Side-chain substitutions in a minibinder against a Runella phage tail collar protein

The target, a phage tail collar domain-containing protein from Runella or possibly one domain of it, had the sequence: MARKGQIALFAGNFTPKGWALCNGENGTPNIPDMVYDEYDNTISYFVATEDHEDFYLGFIYPTATDFAPNGWSFCDGQLMDINQNTALFSLLGPTYGGDMRKTFGLPKIAKLKTNNATDSGKNFIRYIICTRSGGFPWRS

The starting design was a 75-residue minibinder: MTEEQKQLIELYAIYQILFFFKDVGLEQANKEEAKKVLDIIENIMNDSVSDVPESLKKLYDEAQEMLNELKEKVS

The site combined target strand residues, including Ile7, Pro62, Trp72, Ile125 and Ile128, with loop residues such as Ile31, Phe55, Ala64, Thr65, Phe67 and Pro69. The binder's first helix lay across this largely nonpolar surface, while its second reached Ala64, Thr65, Thr114 and Asn116. All structures and effects described here came from computation, and none was measured experimentally. Each candidate was made from, and compared with, the best design so far, termed the incumbent. Mutations always refer to the binder.

1. The first candidate combined p.Gly25Phe and p.Ile44Asn. Gly25, in the first helix, had grazed target Phe67, while Ile44, in the second, had rested against Thr114 and Ile125. Computed binding went down. Phe25 reached target Thr65 and Phe67, but Asn44 left Ile125 and only brushed the loop from Thr114 to Asn116. Lost hydrophobic contact at position 44 may have outweighed any gain, although the mutations were not separated.

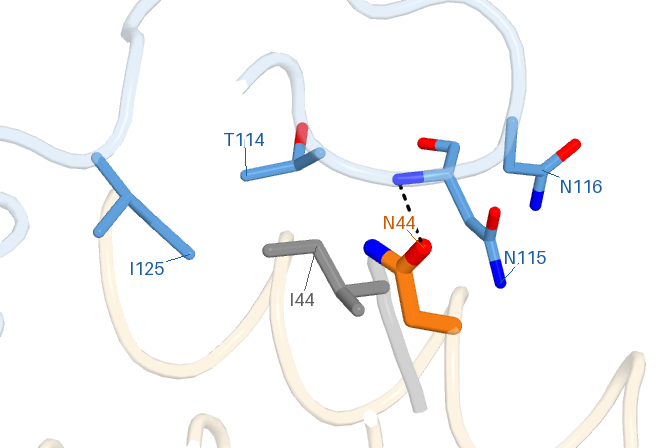
Binder p.Ile44Asn beside target Thr114, Asn115, Asn116 and Ile125, with the old side chain gray, the new one orange and target residues blue. These views use one predicted model apiece and draw its polar contacts as dashes; the text goes by what most predictions agree on, which may be fewer bonds.

2. Next, p.Ala13Ile altered a first-helix contact with target Pro62, and p.Glu33Asp shortened a second-helix acid lying near target Asp66. This candidate ranked higher and became the incumbent, carrying both mutations forward. Ile13 still met Pro62, Asp33 remained near the like charge, and binder Phe19 and Asp23 gained contact with target Phe55. Fuller coverage of the proline by isoleucine was a plausible cause, but neither mutation could be credited alone.

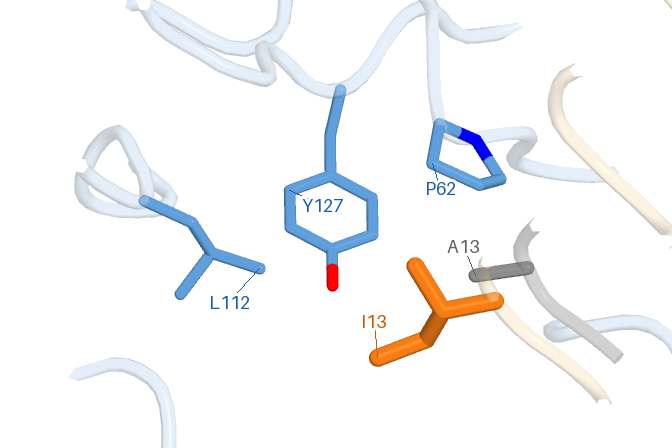
Binder p.Ala13Ile with target Pro62, Leu112 and Tyr127.

3. The mutation p.Phe21Tyr added a hydroxyl to a first-helix ring that leaned on target Thr65. It was predicted to diminish binding sharply. Tyr21 kept that contact, but binder Phe19 parted from target Phe55, and binder Ile44 from Ile125. The hydroxyl may have been hard to accommodate without shifting the helices.

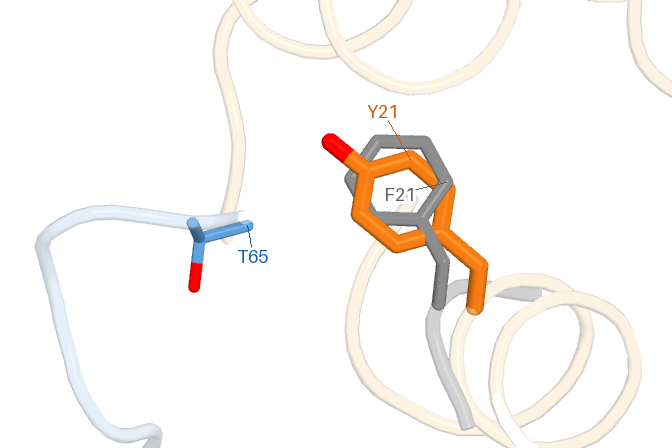
Binder p.Phe21Tyr next to target Thr65.

4. In the loop between the binder's helices, p.Ala29Val enlarged a residue touching target Phe67. The candidate ranked far lower. Val29 still touched Phe67, but neighbouring Gln28 lost its hydrogen bond to the backbone of target Asn70, suggesting that the branched side chain disturbed the loop's fit.

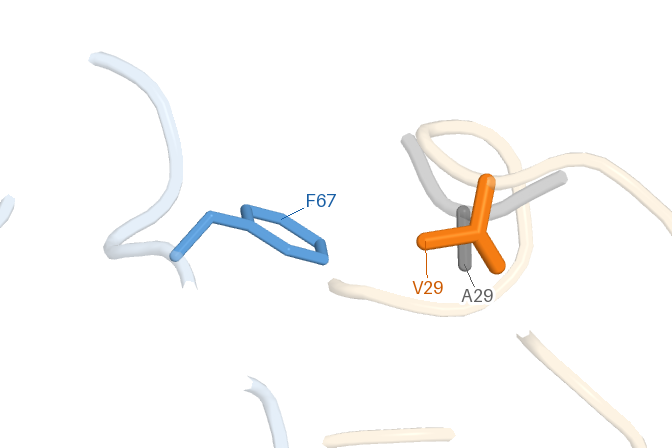
Binder p.Ala29Val beside target Phe67.

5. This candidate paired p.Ile17Phe with p.Gly25Phe in the first helix. Ile17 had nestled against target Pro62 and Ile125, and Gly25 had skimmed Phe67 and Pro69. Computed binding fell steeply, and no reliable bound arrangement emerged. Since Phe25 had still allowed docking in candidate 1, crowding at position 17 was the likelier cause.

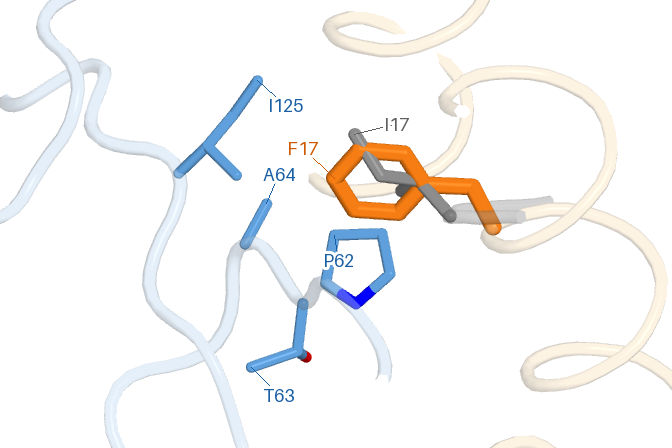
Binder p.Ile17Phe among target Pro62, Thr63, Ala64 and Ile125.

6. The mutations p.Tyr12Ser and p.Ala29Glu replaced a first-helix ring spanning target Ile7 and Ile31 and the small loop residue against Phe67. Together they underperformed badly in silico. Ser12 retained Ile7 but not Ile31; Glu29 stayed against Phe67, while binder Gln28 left Pro69. Either uncovering hydrophobic surface or placing a charge beside an aromatic ring could have been responsible.

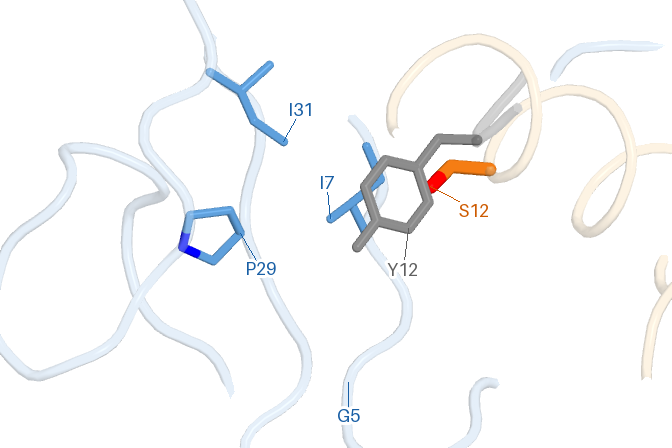
Binder p.Tyr12Ser with target Gly5, Ile7, Pro29 and Ile31.

7. With p.Phe20Ala, the first helix gave up a ring surrounded by target Phe55, Tyr61, Pro69, Trp72 and Ile128. The candidate ranked far below the incumbent and could not be placed on the target with confidence. A methyl group presumably left this aromatic pocket unfilled, marking Phe20 as a principal anchor.

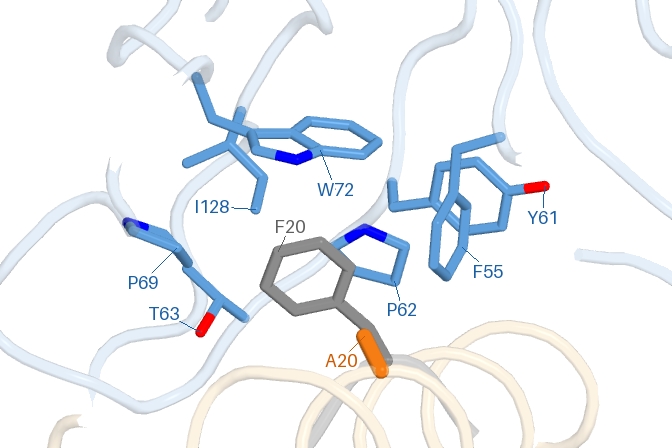
Binder p.Phe20Ala amid target Phe55, Tyr61, Pro62, Thr63, Pro69, Trp72 and Ile128.

8. Two first-helix amides were exchanged in p.Gln5Met and p.Gln28Met. Gln5 had hydrogen-bonded to the backbone of target Asn30, and Gln28 to that of Asn70 while also touching Phe67 and Pro69. Computed binding dropped markedly. Met5 lay against target Pro32 and Met28 against Phe67, but both hydrogen bonds were gone. Nonpolar contact apparently could not replace these polar attachments, whose separate contributions remained unresolved.

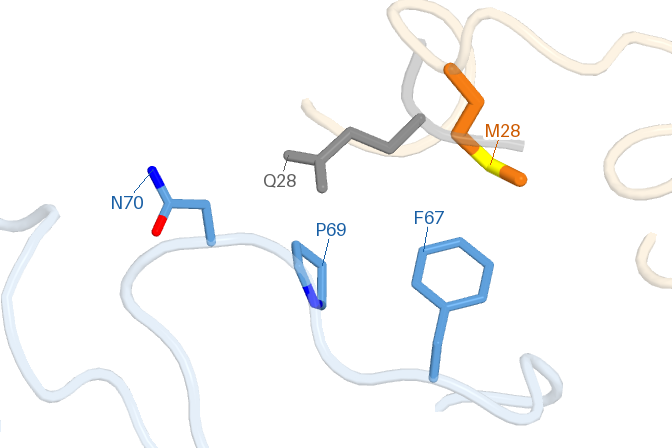
Binder p.Gln28Met near target Phe67, Pro69 and Asn70.

9. Adjacent residues changed in p.Gln28Glu and p.Ala29Ser. Both had touched target Phe67, and Gln28 had also engaged Pro69 and the Asn70 backbone. The pair was predicted to diminish binding greatly, and the modelled docking became uncertain. Added polarity beside Phe67 may have been unfavorable, but there were no dependable contacts with which to test that explanation.

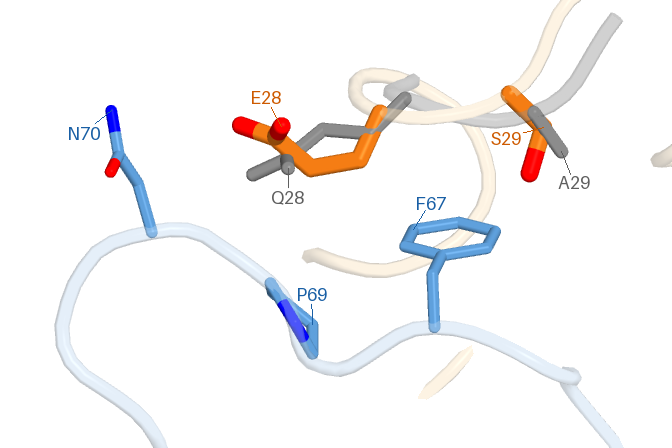
Binder p.Gln28Glu and p.Ala29Ser with target Phe67, Pro69 and Asn70.

10. On its own, p.Ile17Tyr introduced an aromatic ring where isoleucine had met target Pro62 and Ile125. It ranked much lower, with no trustworthy model of the complex. Taken with candidate 5, this suggested a space suited to a compact aliphatic side chain and too tight for a ring.

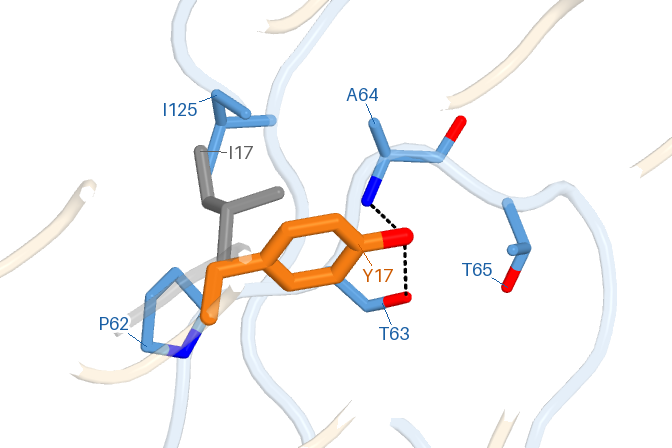
Binder p.Ile17Tyr among target Pro62, Thr63, Ala64, Thr65 and Ile125.

11. Along the first helix, p.Ile9Thr changed a contact with target Ile31, and p.Val24Arg one with Phe55 and Pro69. The candidate underperformed in silico. Both new residues kept those partners, but binder Gln28 lost its hydrogen bond to target Asn70. Polar groups were probably poorer matches for these nonpolar patches, though either mutation might have dominated.

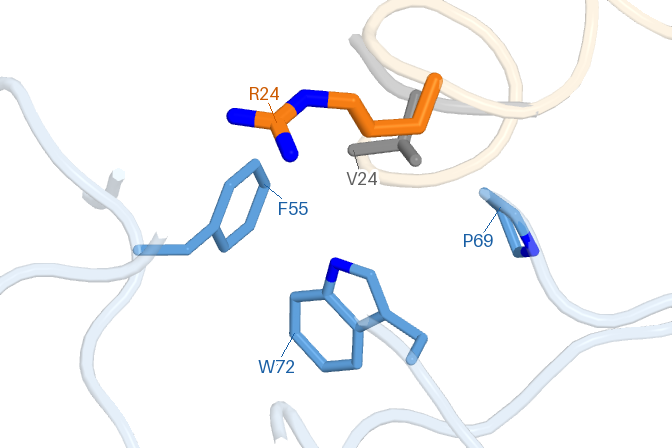
Binder p.Val24Arg against target Phe55, Pro69 and Trp72.

12. The mutation p.Gly25Val added a side chain where glycine had made only glancing contact with target Phe67 and Pro69. Computed binding rose substantially, and this candidate became the incumbent. Val25 settled against target Thr65, binder Val24 reached Trp72, and binder Tyr12 reached Pro29, although Tyr15 lost its interactions with target Arg3 and Gln6. Valine probably filled a gap and may also have steadied the helix relative to flexible glycine.

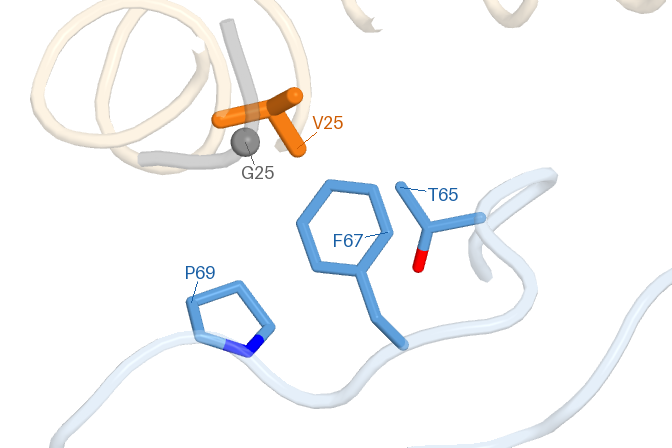
Binder p.Gly25Val with target Thr65, Phe67 and Pro69.

13. Both p.Val25Ala and p.Val37Ser shrank residues touching target Thr65; Val37, in the second helix, had also met Ala64. The candidate ranked about level with the incumbent, which was retained. Ala25 only brushed target Thr65, Phe67 and Pro69, while Ser37 kept Ala64 and binder Ile41 joined it there. Perhaps replacing glycine mattered more than valine's bulk, or the new contact compensated.

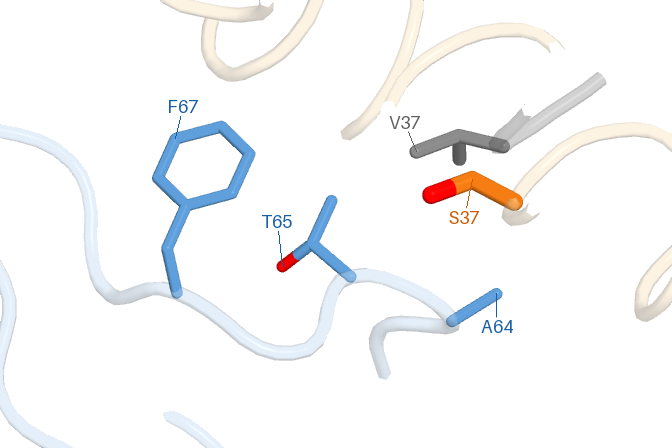
Binder p.Val37Ser near target Ala64, Thr65 and Phe67.

14. Larger side chains entered with p.Phe20Trp and p.Val37Leu. Phe20 had occupied the pocket of target Tyr61, Thr63, Pro69, Trp72 and Ile128, and Val37 had adjoined Ala64 and Thr65. Computed binding went down severely, leaving no credible docked structure. Tryptophan may have overfilled the pocket that alanine had left empty, although crowding by Leu37 could not be excluded.

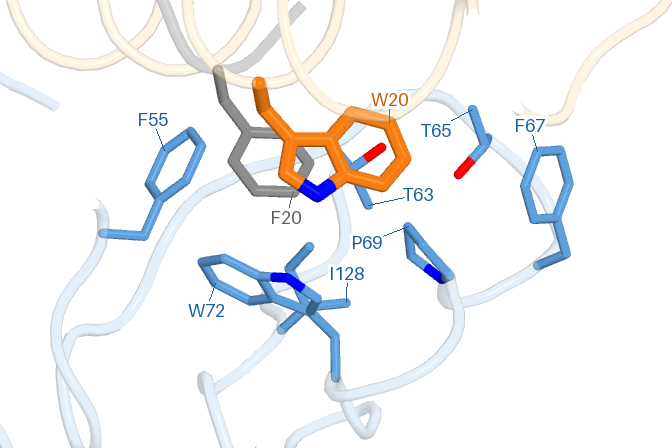
Binder p.Phe20Trp amid target Phe55, Thr63, Thr65, Phe67, Pro69, Trp72 and Ile128.

15. Here p.Gln28Glu was made alone, at a residue that touched target Pro69 and Asn70 and hydrogen-bonded to the latter's backbone. Computed binding was essentially unchanged, and the incumbent stayed. Glu28 preserved these interactions, consistent with a need for a hydrogen-bond acceptor. This cast suspicion on Ser29 in candidate 9, although the incumbent had since changed and Gln28 no longer touched Phe67.

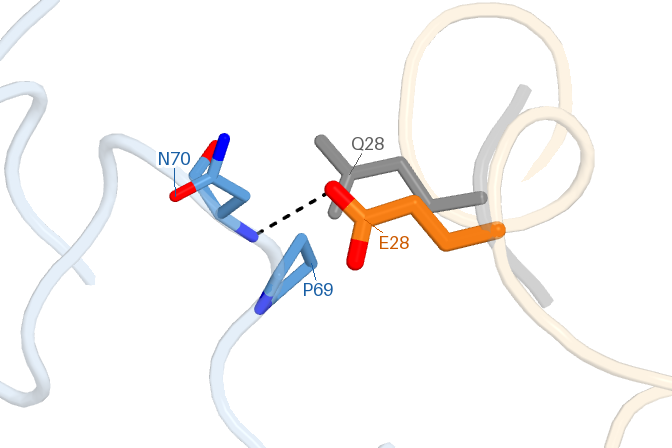
Binder p.Gln28Glu beside target Pro69 and Asn70.

16. In the second helix, p.Asp47Glu lengthened an acid that touched target Asn115 and hydrogen-bonded to the backbone of Asn116. It performed comparably in silico and was not adopted. Glu47 additionally reached target Thr114 and the Asn115 backbone, while binder Gln5 lost its hydrogen bond to target Asn30. The gains and the loss may have cancelled.

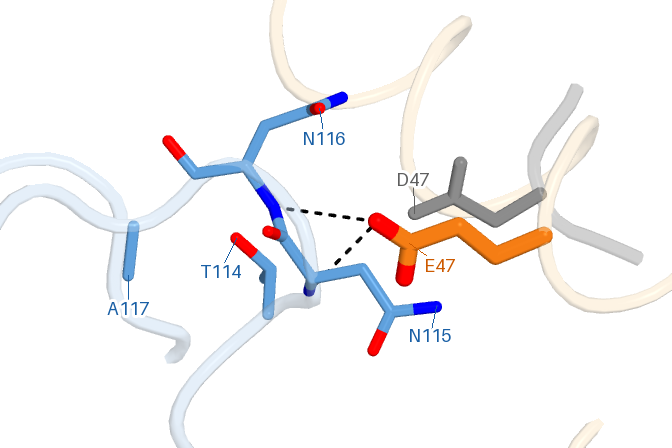
Binder p.Asp47Glu along target Thr114, Asn115, Asn116 and Ala117.

17. The mutation p.Phe19Gln replaced a first-helix ring resting on target Gln6, while p.Gln28Met removed the amide bonded to the Asn70 backbone. This candidate ranked lower. Gln19 formed a hydrogen bond with Gln6, whereas Met28 stayed against Pro69 and Asn70 without one. As in candidate 8, losing the polar attachment at position 28 was a plausible, though unisolated, cause.

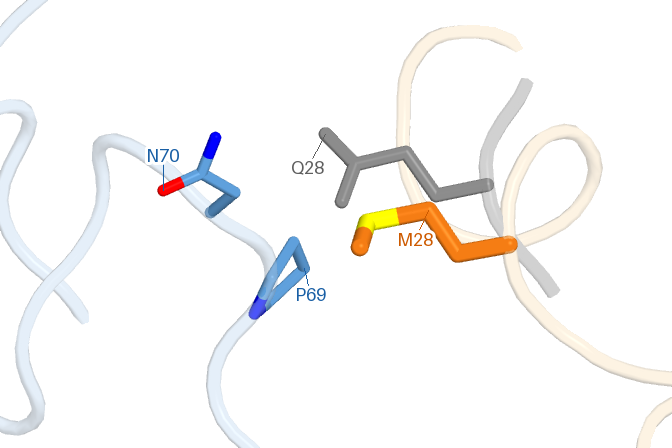
Binder p.Gln28Met alongside target Pro69 and Asn70.

18. With p.Phe19Gly, the side chain touching target Gln6 was removed altogether. The mutation was predicted neither to boost nor to diminish binding appreciably, and the incumbent stood. Gly19 made no persistent contact with the target. The ring thus seemed dispensable, which pointed further toward Met28 as the liability in candidate 17.

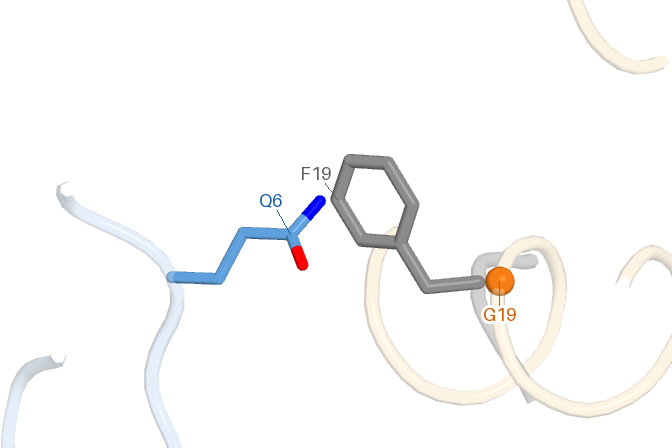
Binder p.Phe19Gly near target Gln6.

The best design overall was candidate 12, carrying p.Ala13Ile, p.Gly25Val and p.Glu33Asp. It ranked far higher than the starting design, and its interface was predicted with confidence: MTEEQKQLIELYIIYQILFFFKDVVLEQANKEDAKKVLDIIENIMNDSVSDVPESLKKLYDEAQEMLNELKEKVS

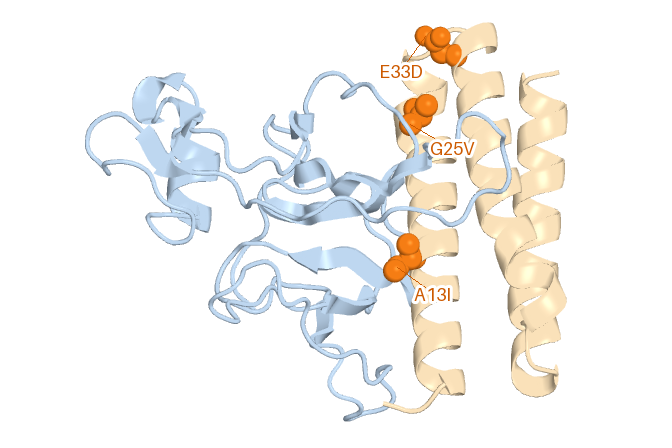
The final complex, with the target pale blue, the binder pale orange and side chains differing from the start shown as orange spheres.

The predictions favored a closely fitted hydrophobic face on the binder's first helix. Its core was phenylalanine at position 20, in the pocket around target Tyr61, Pro69, Trp72 and Ile128, and isoleucine at 17, against Pro62 and Ile125. Position 25 was best served by a small nonpolar residue in place of glycine, position 21 by phenylalanine rather than tyrosine, and position 29 by alanine. Evidence from paired mutations also supported, less directly, isoleucine at 13, a ring at 12 and aliphatic residues at 9, 24 and 44.

At the margin, the predictions favored glutamine or glutamate at binder position 28, able to hydrogen-bond to the backbone of target Asn70. Position 47 accepted either acid, and position 19 needed no side chain. The changes to avoid were rings at 17, shrinking or probably enlarging the anchor at 20, a hydroxyl on the ring at 21, added bulk or probably polarity at 29, and trading backbone hydrogen bonds for nonpolar contact alone.